# Nanobody recognition of the toxin RelE

The surface this nanobody covers on the bacterial addiction module toxin RelE is built from an N-terminal strand and neighbouring helices. Isoleucine and leucine side chains lie there among charged and polar groups.

Target sequence: MKKIVILPSFERSIRRFTSTEKDRLIITLEKFNDFLVTGRISSGLGFKKIRHDIYEFRIDIRLRVIVKDEDDALYMVLAGTHEDIKRYLKDFS

Starting nanobody: EVQLVESGGGLVQAGESLRLSCAASGSIEEIFLMGWYRQPPGKQREGVAAILSRGGPLYAESVKGRFAISKANAKNTVYLQMNSLRPEDTAVYYCKVLPTNAGYWGQGTQVTVSS

Predicted starting complex, target first:
Amino acid sequence: MKKIVILPSFERSIRRFTSTEKDRLIITLEKFNDFLVTGRISSGLGFKKIRHDIYEFRIDIRLRVIVKDEDDALYMVLAGTHEDIKRYLKDFS
Amino acid sequence: EVQLVESGGGLVQAGESLRLSCAASGSIEEIFLMGWYRQPPGKQREGVAAILSRGGPLYAESVKGRFAISKANAKNTVYLQMNSLRPEDTAVYYCKVLPTNAGYWGQGTQVTVSS
């Protein structure tokens, strides 16, 4: 399995999460690992590709995580709303 | 591969404390999360607390302020200090490190809180 690296941008993005959002994140990270190991998408994870080497999965109806798939690692880039992700993708391209 | 051993569960009365430990051995250099999950009787497994490799700790709403997660770096051990226990905390507690290449949960350690 490719290693997973948490970027400082991800840390900053979750610092503002409420306790409820952090609760959901704990559960979601285990579900994401299960998906990576088994290939099976659990209910509500919503894993999908949004660009070459960039993927997202859902924490809840509002919040998603952006993952960048590089040769050396999967980078957890940020967690945020659809608007936060649009902003990231605009700056990236 | 990583091997995990949970311990410290037991039967206690409401308002008392327990400390769970989880010793991790094997290849641990790529861990991004160390944490605790629990499965209450007849319910789905839920997250309790976690330490991320960057950022954290994180707590479920139901335990925030009562539970404290910590890590002993030199021993690769994660602890869960559980204070002010309530009957609703009754569950099998599992530790987990991520990533893991096995979908298995260990045996866990039973925590039972009587009123």

Numbering is sequential along each chain, and residues belong to the nanobody unless marked as the target's. At the start, F32 in CDR1 lies against target I4, I6, L29 and M76. In CDR2, R54 stretches across target I6, L7, P8 and E11. Framework Y37 meets target I26 and E30, while CDR3 reaches target M1 and N33.

All structures and outcomes here come from computational prediction, not measurement, and real binding may differ.

## Candidate 1: L33M

With L33M in CDR1, the modelled interaction gets stronger, and this candidate becomes the running best. Methionine rests on target L29, as leucine does. Elsewhere, K96 gains a salt bridge to target E30 and F32 leaves target M76. The flexible, unbranched chain may let its neighbours settle differently.

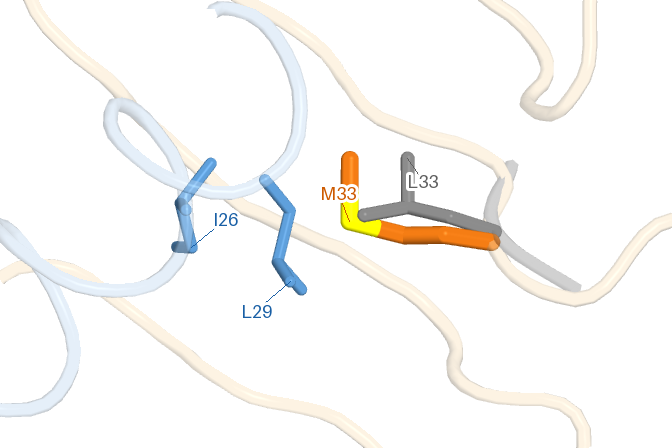
L33M, with the old side chain in gray, the new one in orange, and target I26 and L29 in blue. Each close-up shows one of several predicted models, with close polar atoms joined by dashes; the discussion ignores those that don't recur across predictions.

## Candidate 2: R54G+G55F+P99G

R54G+G55F+P99G gives a far poorer predicted binder, which cannot be placed reliably on RelE. The glycines remove the arginine that spans target I6 to E11 and the proline that touches target M1. Lost packing and looser loops are plausible causes, but the three effects cannot be separated.

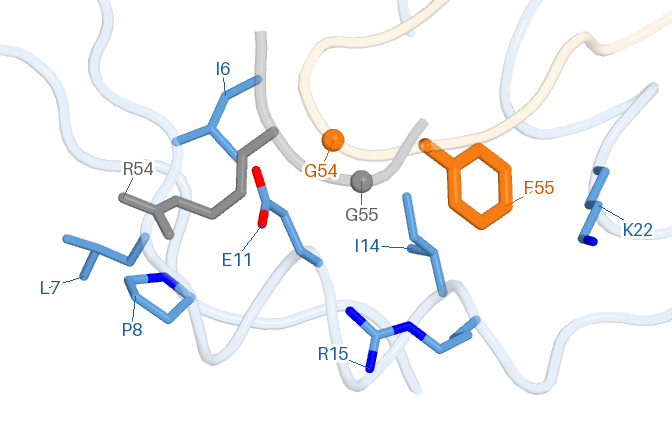
R54G and G55F near target I6, L7, P8 and E11.

## Candidate 3: L98M

L98M in CDR3 yields a better predicted binder and joins L33M in the running best. The side chain keeps target N33 and trades target L29 for E30. Meanwhile F32 regains target M76, M33 reaches target I26, and L52 reaches target L29. This wider hydrophobic packing may outweigh the loss of P99's contact with target M1 and T100's backbone hydrogen bond to target N33.

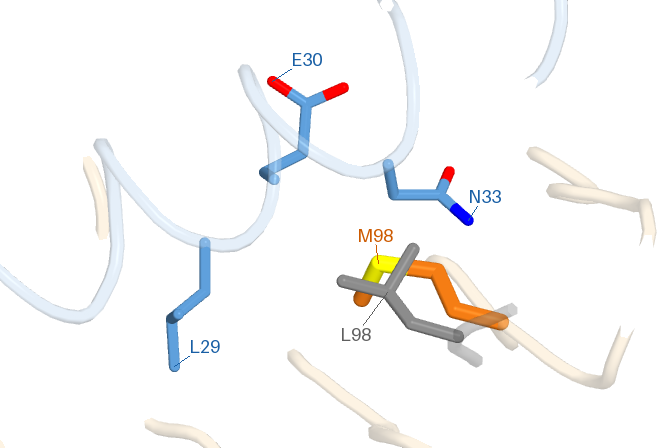
L98M beside target L29, E30 and N33.

## Candidate 4: I31P+R54T+T100A

The modelled interaction becomes much weaker with I31P+R54T+T100A. Threonine 54 touches target I6 and hydrogen-bonds to target E11, but lacks arginine's bond to the target I6 backbone and its reach to target L7 and P8. Position 100 loses target K3. Position 31 has no consistent partner either way, although proline could reshape CDR1.

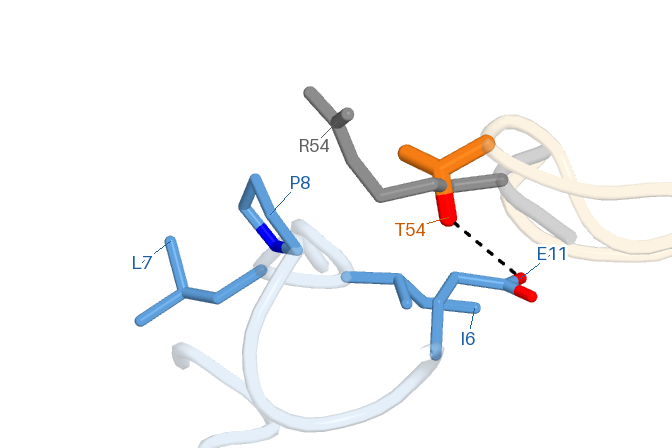
R54T with target I6, L7, P8 and E11.

## Candidate 5: L52N+Y59F+N101S

L52N+Y59F+N101S is a much poorer predicted binder. Asparagine 52 in CDR2 gains a hydrogen bond to target E11 but gives up target L29, and serine 101 in CDR3 loses the bond to the target M1 backbone. Position 59 stays peripheral. A polar amide may be ill suited to the hydrophobic surface around target I6 and L29.

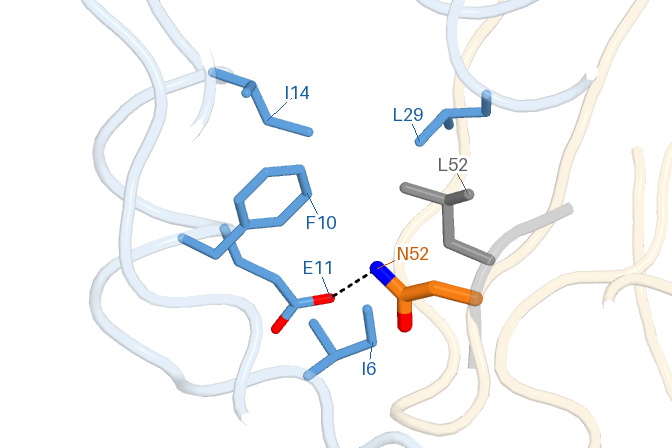
L52N among target I6, E11, I14 and L29.

## Candidate 6: F32I+G55D+M98I

Combining F32I+G55D+M98I weakens the modelled interaction greatly and leaves the binding geometry uncertain. In the running best, F32 covers four hydrophobic target residues and M98 lies along target E30 and N33. Shorter, branched isoleucines may fit neither site, though the aspartate could also contribute.

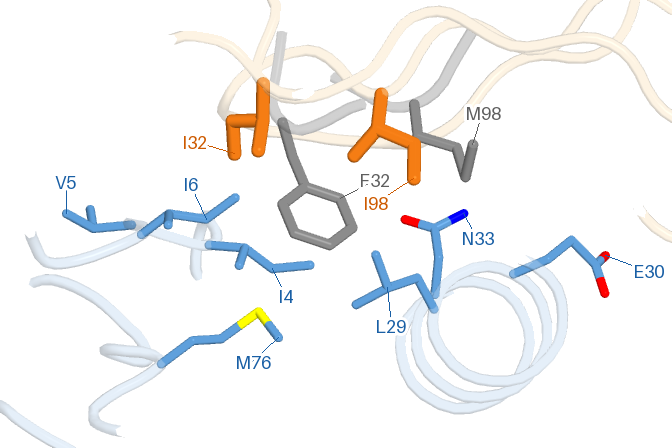
F32I and M98I with target I4, I6, L29, E30, N33 and M76.

## Candidate 7: A102I

A102I in CDR3 makes a far poorer predicted binder. The alanine backbone hydrogen-bonds to target N33, whereas isoleucine only grazes target V37. K96 also loses its bond to target N33, and M98 leaves target E30. The added bulk probably displaces the loop, and a new salt bridge from K96 to target D34 does not compensate.

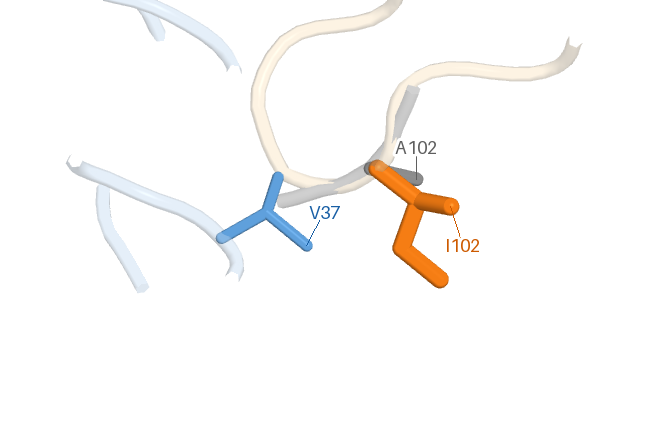
A102I next to target V37.

## Candidate 8: E30N+G55D+N101T

With E30N+G55D+N101T, the modelled interaction is much weaker. Nanobody position 30 loses its salt bridge to target K3, and position 101 its bond to the target M1 backbone. D55 pairs with target K22, but the nanobody shifts and Y37 loses its bond to the target I26 backbone. The new charge pair may come at the expense of the overall fit.

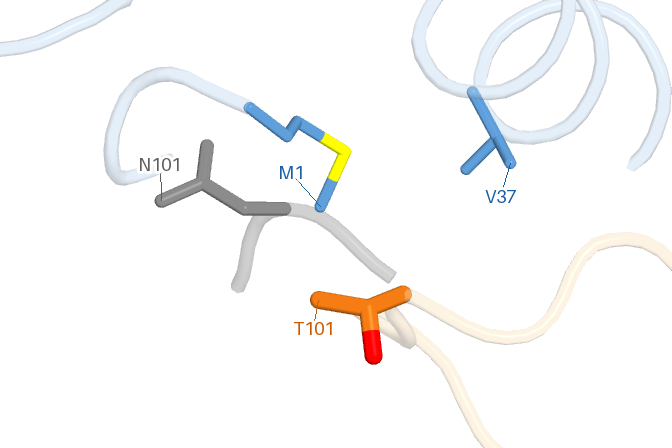
N101T near target M1 and V37, with the old binder superimposed on the new pose.

## Candidate 9: M33F

M33F sharply weakens the modelled interaction. Methionine touches target I26 and L29, while phenylalanine keeps only the latter. F32 also loses target L29, Y37 loses target I27, and A50 loses target I26, suggesting that the rigid ring props the surfaces apart.

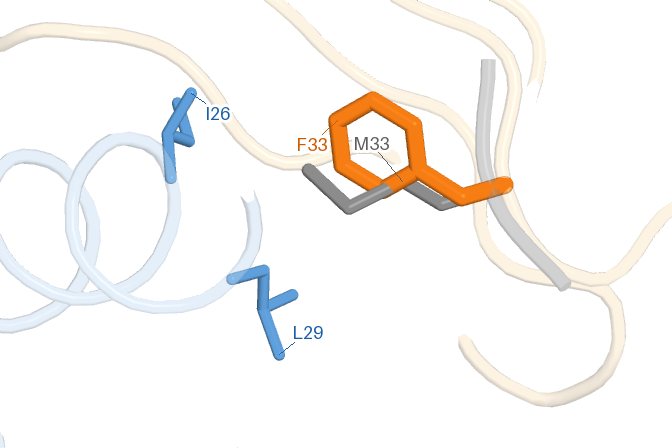
M33F beside target I26 and L29.

## Candidate 10: F32R+N101L+G103D

A far poorer predicted binder results from F32R+N101L+G103D. The nanobody docks differently, with R32 lying on target I26 and I27 and forming a salt bridge to target E30. Neither L101 nor D103 finds a lasting partner. The hydrophobic patch that holds F32 presumably has little to offer a charged group.

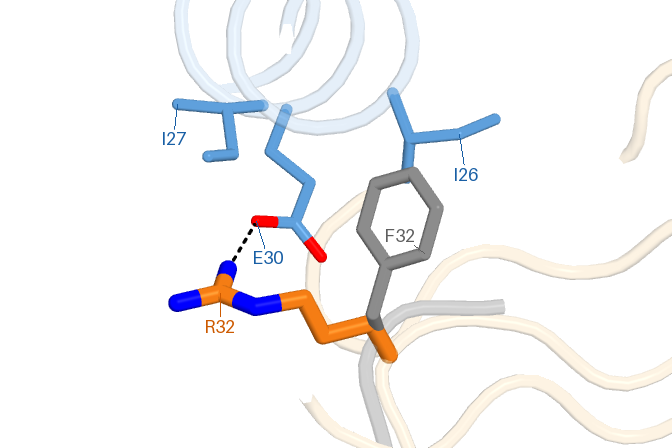
F32R with target I26, I27 and E30, the old binder overlaid on the new pose.

## Candidate 11: E30Y+A50V+L58V

E30Y+A50V+L58V leaves the modelled interaction much weaker. Tyrosine touches target K3 but cannot form a salt bridge. Both CDR2 valines contact target I26, yet V58 loses target L25, and Y37 loses its bond to the target I26 backbone. Redistributing bulk around this helix may spoil the fit even with hydrophobic character preserved.

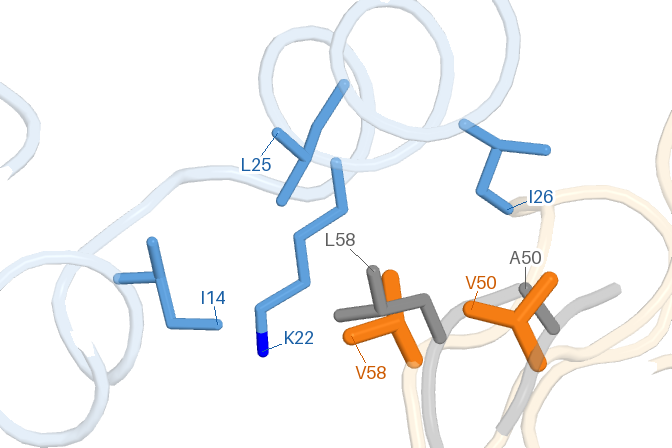
L58V and A50V against target K22, L25 and I26.

## Candidate 12: R54F

R54F produces a much poorer predicted binder, with no dependable placement on the target. Phenylalanine is large, but its side chain cannot hydrogen-bond to the target I6 backbone. Size alone seems unable to replace arginine's flexible stem and polar tip.

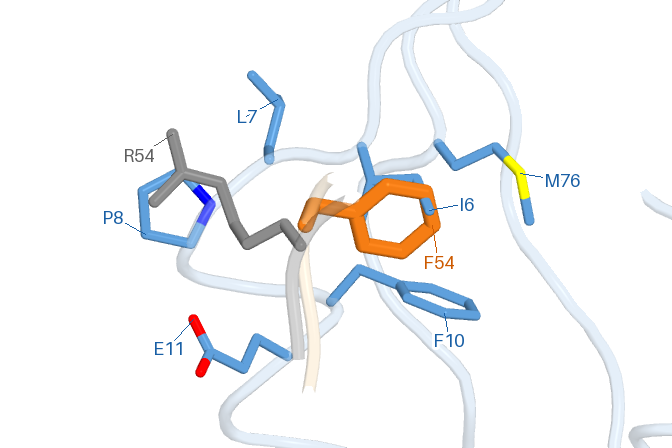
R54F laid onto the earlier design's pose, near target I6, L7, P8 and E11.

## Candidate 13: E30R

The charge reversal E30R in CDR1 makes the modelled interaction far weaker. A hydrogen bond to the target M1 backbone replaces the salt bridge to target K3, while F32, M33 and Y37 each lose some packing. A positive charge near the target's N-terminal lysines may disturb the loop.

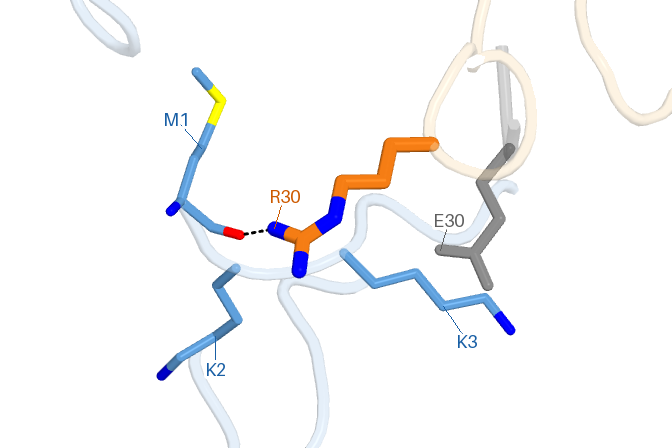
E30R beside target M1, K2 and K3.

## Candidate 14: E30N+M34T+T100A

E30N+M34T+T100A strengthens the modelled interaction, and all three mutations enter the running best. N30 rests on target K3 without the salt bridge, A100 touches target I4 as well as K3, and position 34 still makes no consistent contact. P99 gains a backbone hydrogen bond to target N33, which F32 now also touches while leaving target I6, L29 and M76.

These mixed changes do not clearly explain the gain. E30N and T100A each also occur in a much poorer predicted binder, so neither can be credited alone.

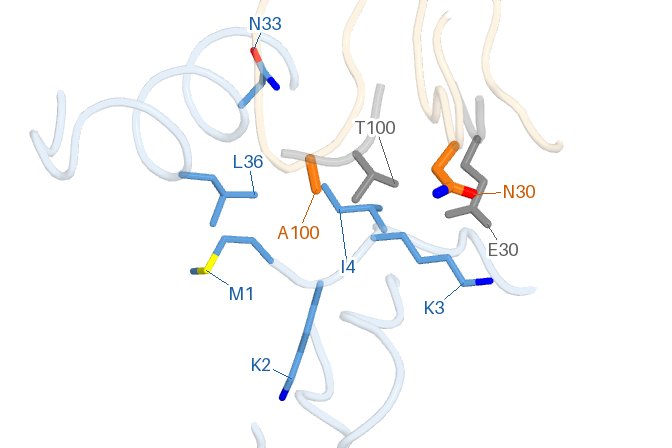
T100A and E30N with target M1, K3, I4 and N33.

## Candidate 15: Y59W

Y59W in CDR2 is a poorer predicted binder than the new running best. Both rings merely skim target S19, K22, D23 and I26, so the contacts leave the decline unexplained.

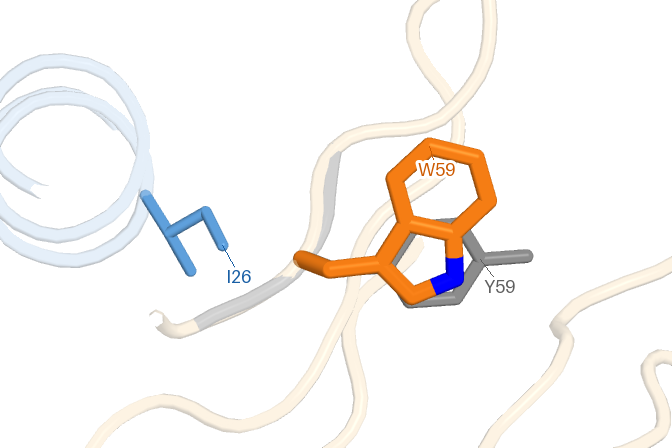
Y59W near target I26.

## Candidate 16: G55F

With G55F alone, the modelled interaction gets much weaker. Glycine hardly reaches target E11, whereas phenylalanine lies on both target I6 and E11. Its neighbour R54, however, loses the backbone hydrogen bond and its packing on target I6 and L7. The ring appears to compete with arginine for the same surface.

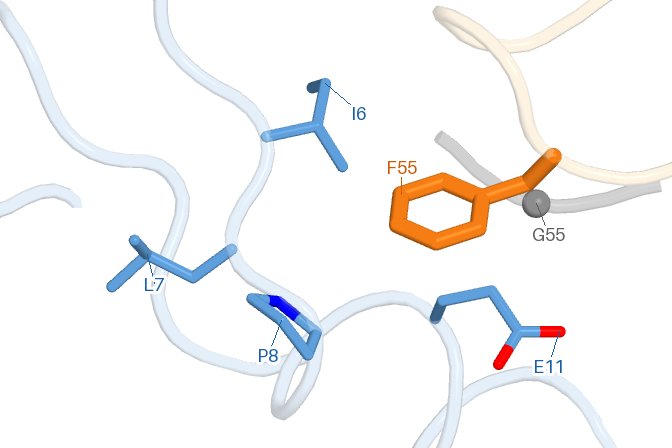
G55F with target I6, L7, P8 and E11.

## Candidate 17: L52F

L52F gives a far poorer predicted binder. The side chain leaves target I6 for target I14 and L29. Although F32 regains target M76 and E61 adds a backbone bond to target D23, the larger ring probably suits this space less well than leucine.

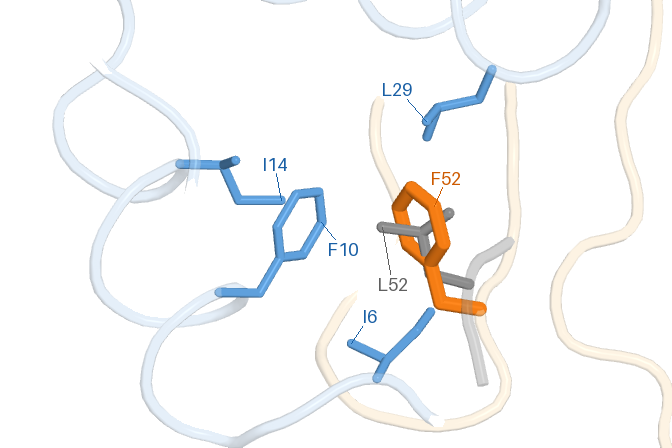
L52F among target I6, F10, I14 and L29.

## Candidate 18: R54T

On its own, R54T weakens the modelled interaction. Threonine keeps target I6 and E11 and hydrogen-bonds to the latter, but loses target L7, P8 and the bond to the target I6 backbone. Retaining a polar contact may explain why the penalty is milder than for R54F, though the two are made in different backgrounds.

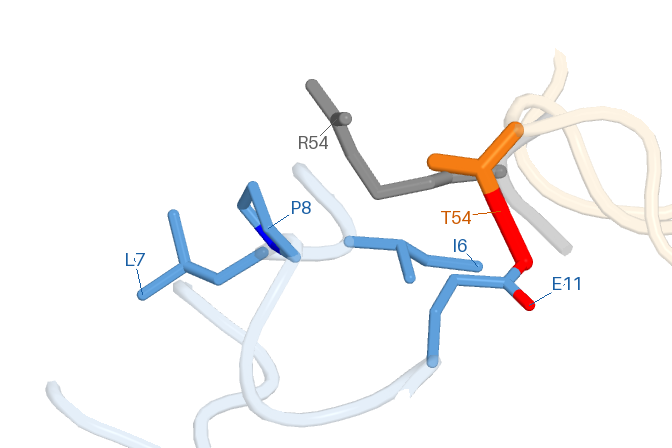
R54T beside target I6, L7, P8 and E11.

## The final design

The overall best is candidate 14, carrying E30N+L33M+M34T+L98M+T100A. It is a far better predicted binder than the starting nanobody, and its interface is modelled with confidence.

Final sequence: EVQLVESGGGLVQAGESLRLSCAASGSIENIFMTGWYRQPPGKQREGVAAILSRGGPLYAESVKGRFAISKANAKNTVYLQMNSLRPEDTAVYYCKVMPANAGYWGQGTQVTVSS

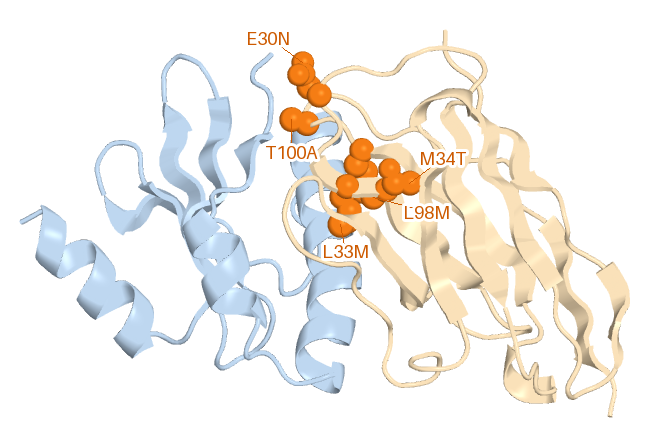
The final complex, with RelE in pale blue, the nanobody in pale orange, and side chains that differ from the start as orange spheres.

## What RelE wants from a binder

In CDR2, the predictions favor arginine at 54, bonded to the target I6 backbone, with glycine at 55 to leave it room and leucine at 52. Y37, A50 and L58 supply a close fit around target I26.

Against target L29, E30 and N33, they favor flexible methionine over leucine at nanobody positions 33 and 98. K96 supplies a positive partner for target E30, and a small residue at 102 appears to help the CDR3 backbone bond to target N33. Near the target's N terminus, F32 is retained, and N30, T34 and A100 are favored as a set.

The predictions disfavor phenylalanine at 33, 52, 54 or 55, tryptophan at 59, isoleucine at 102 and arginine at 30. On this surface, an added contact or salt bridge seldom appears to repay a bulky side chain that displaces its neighbours.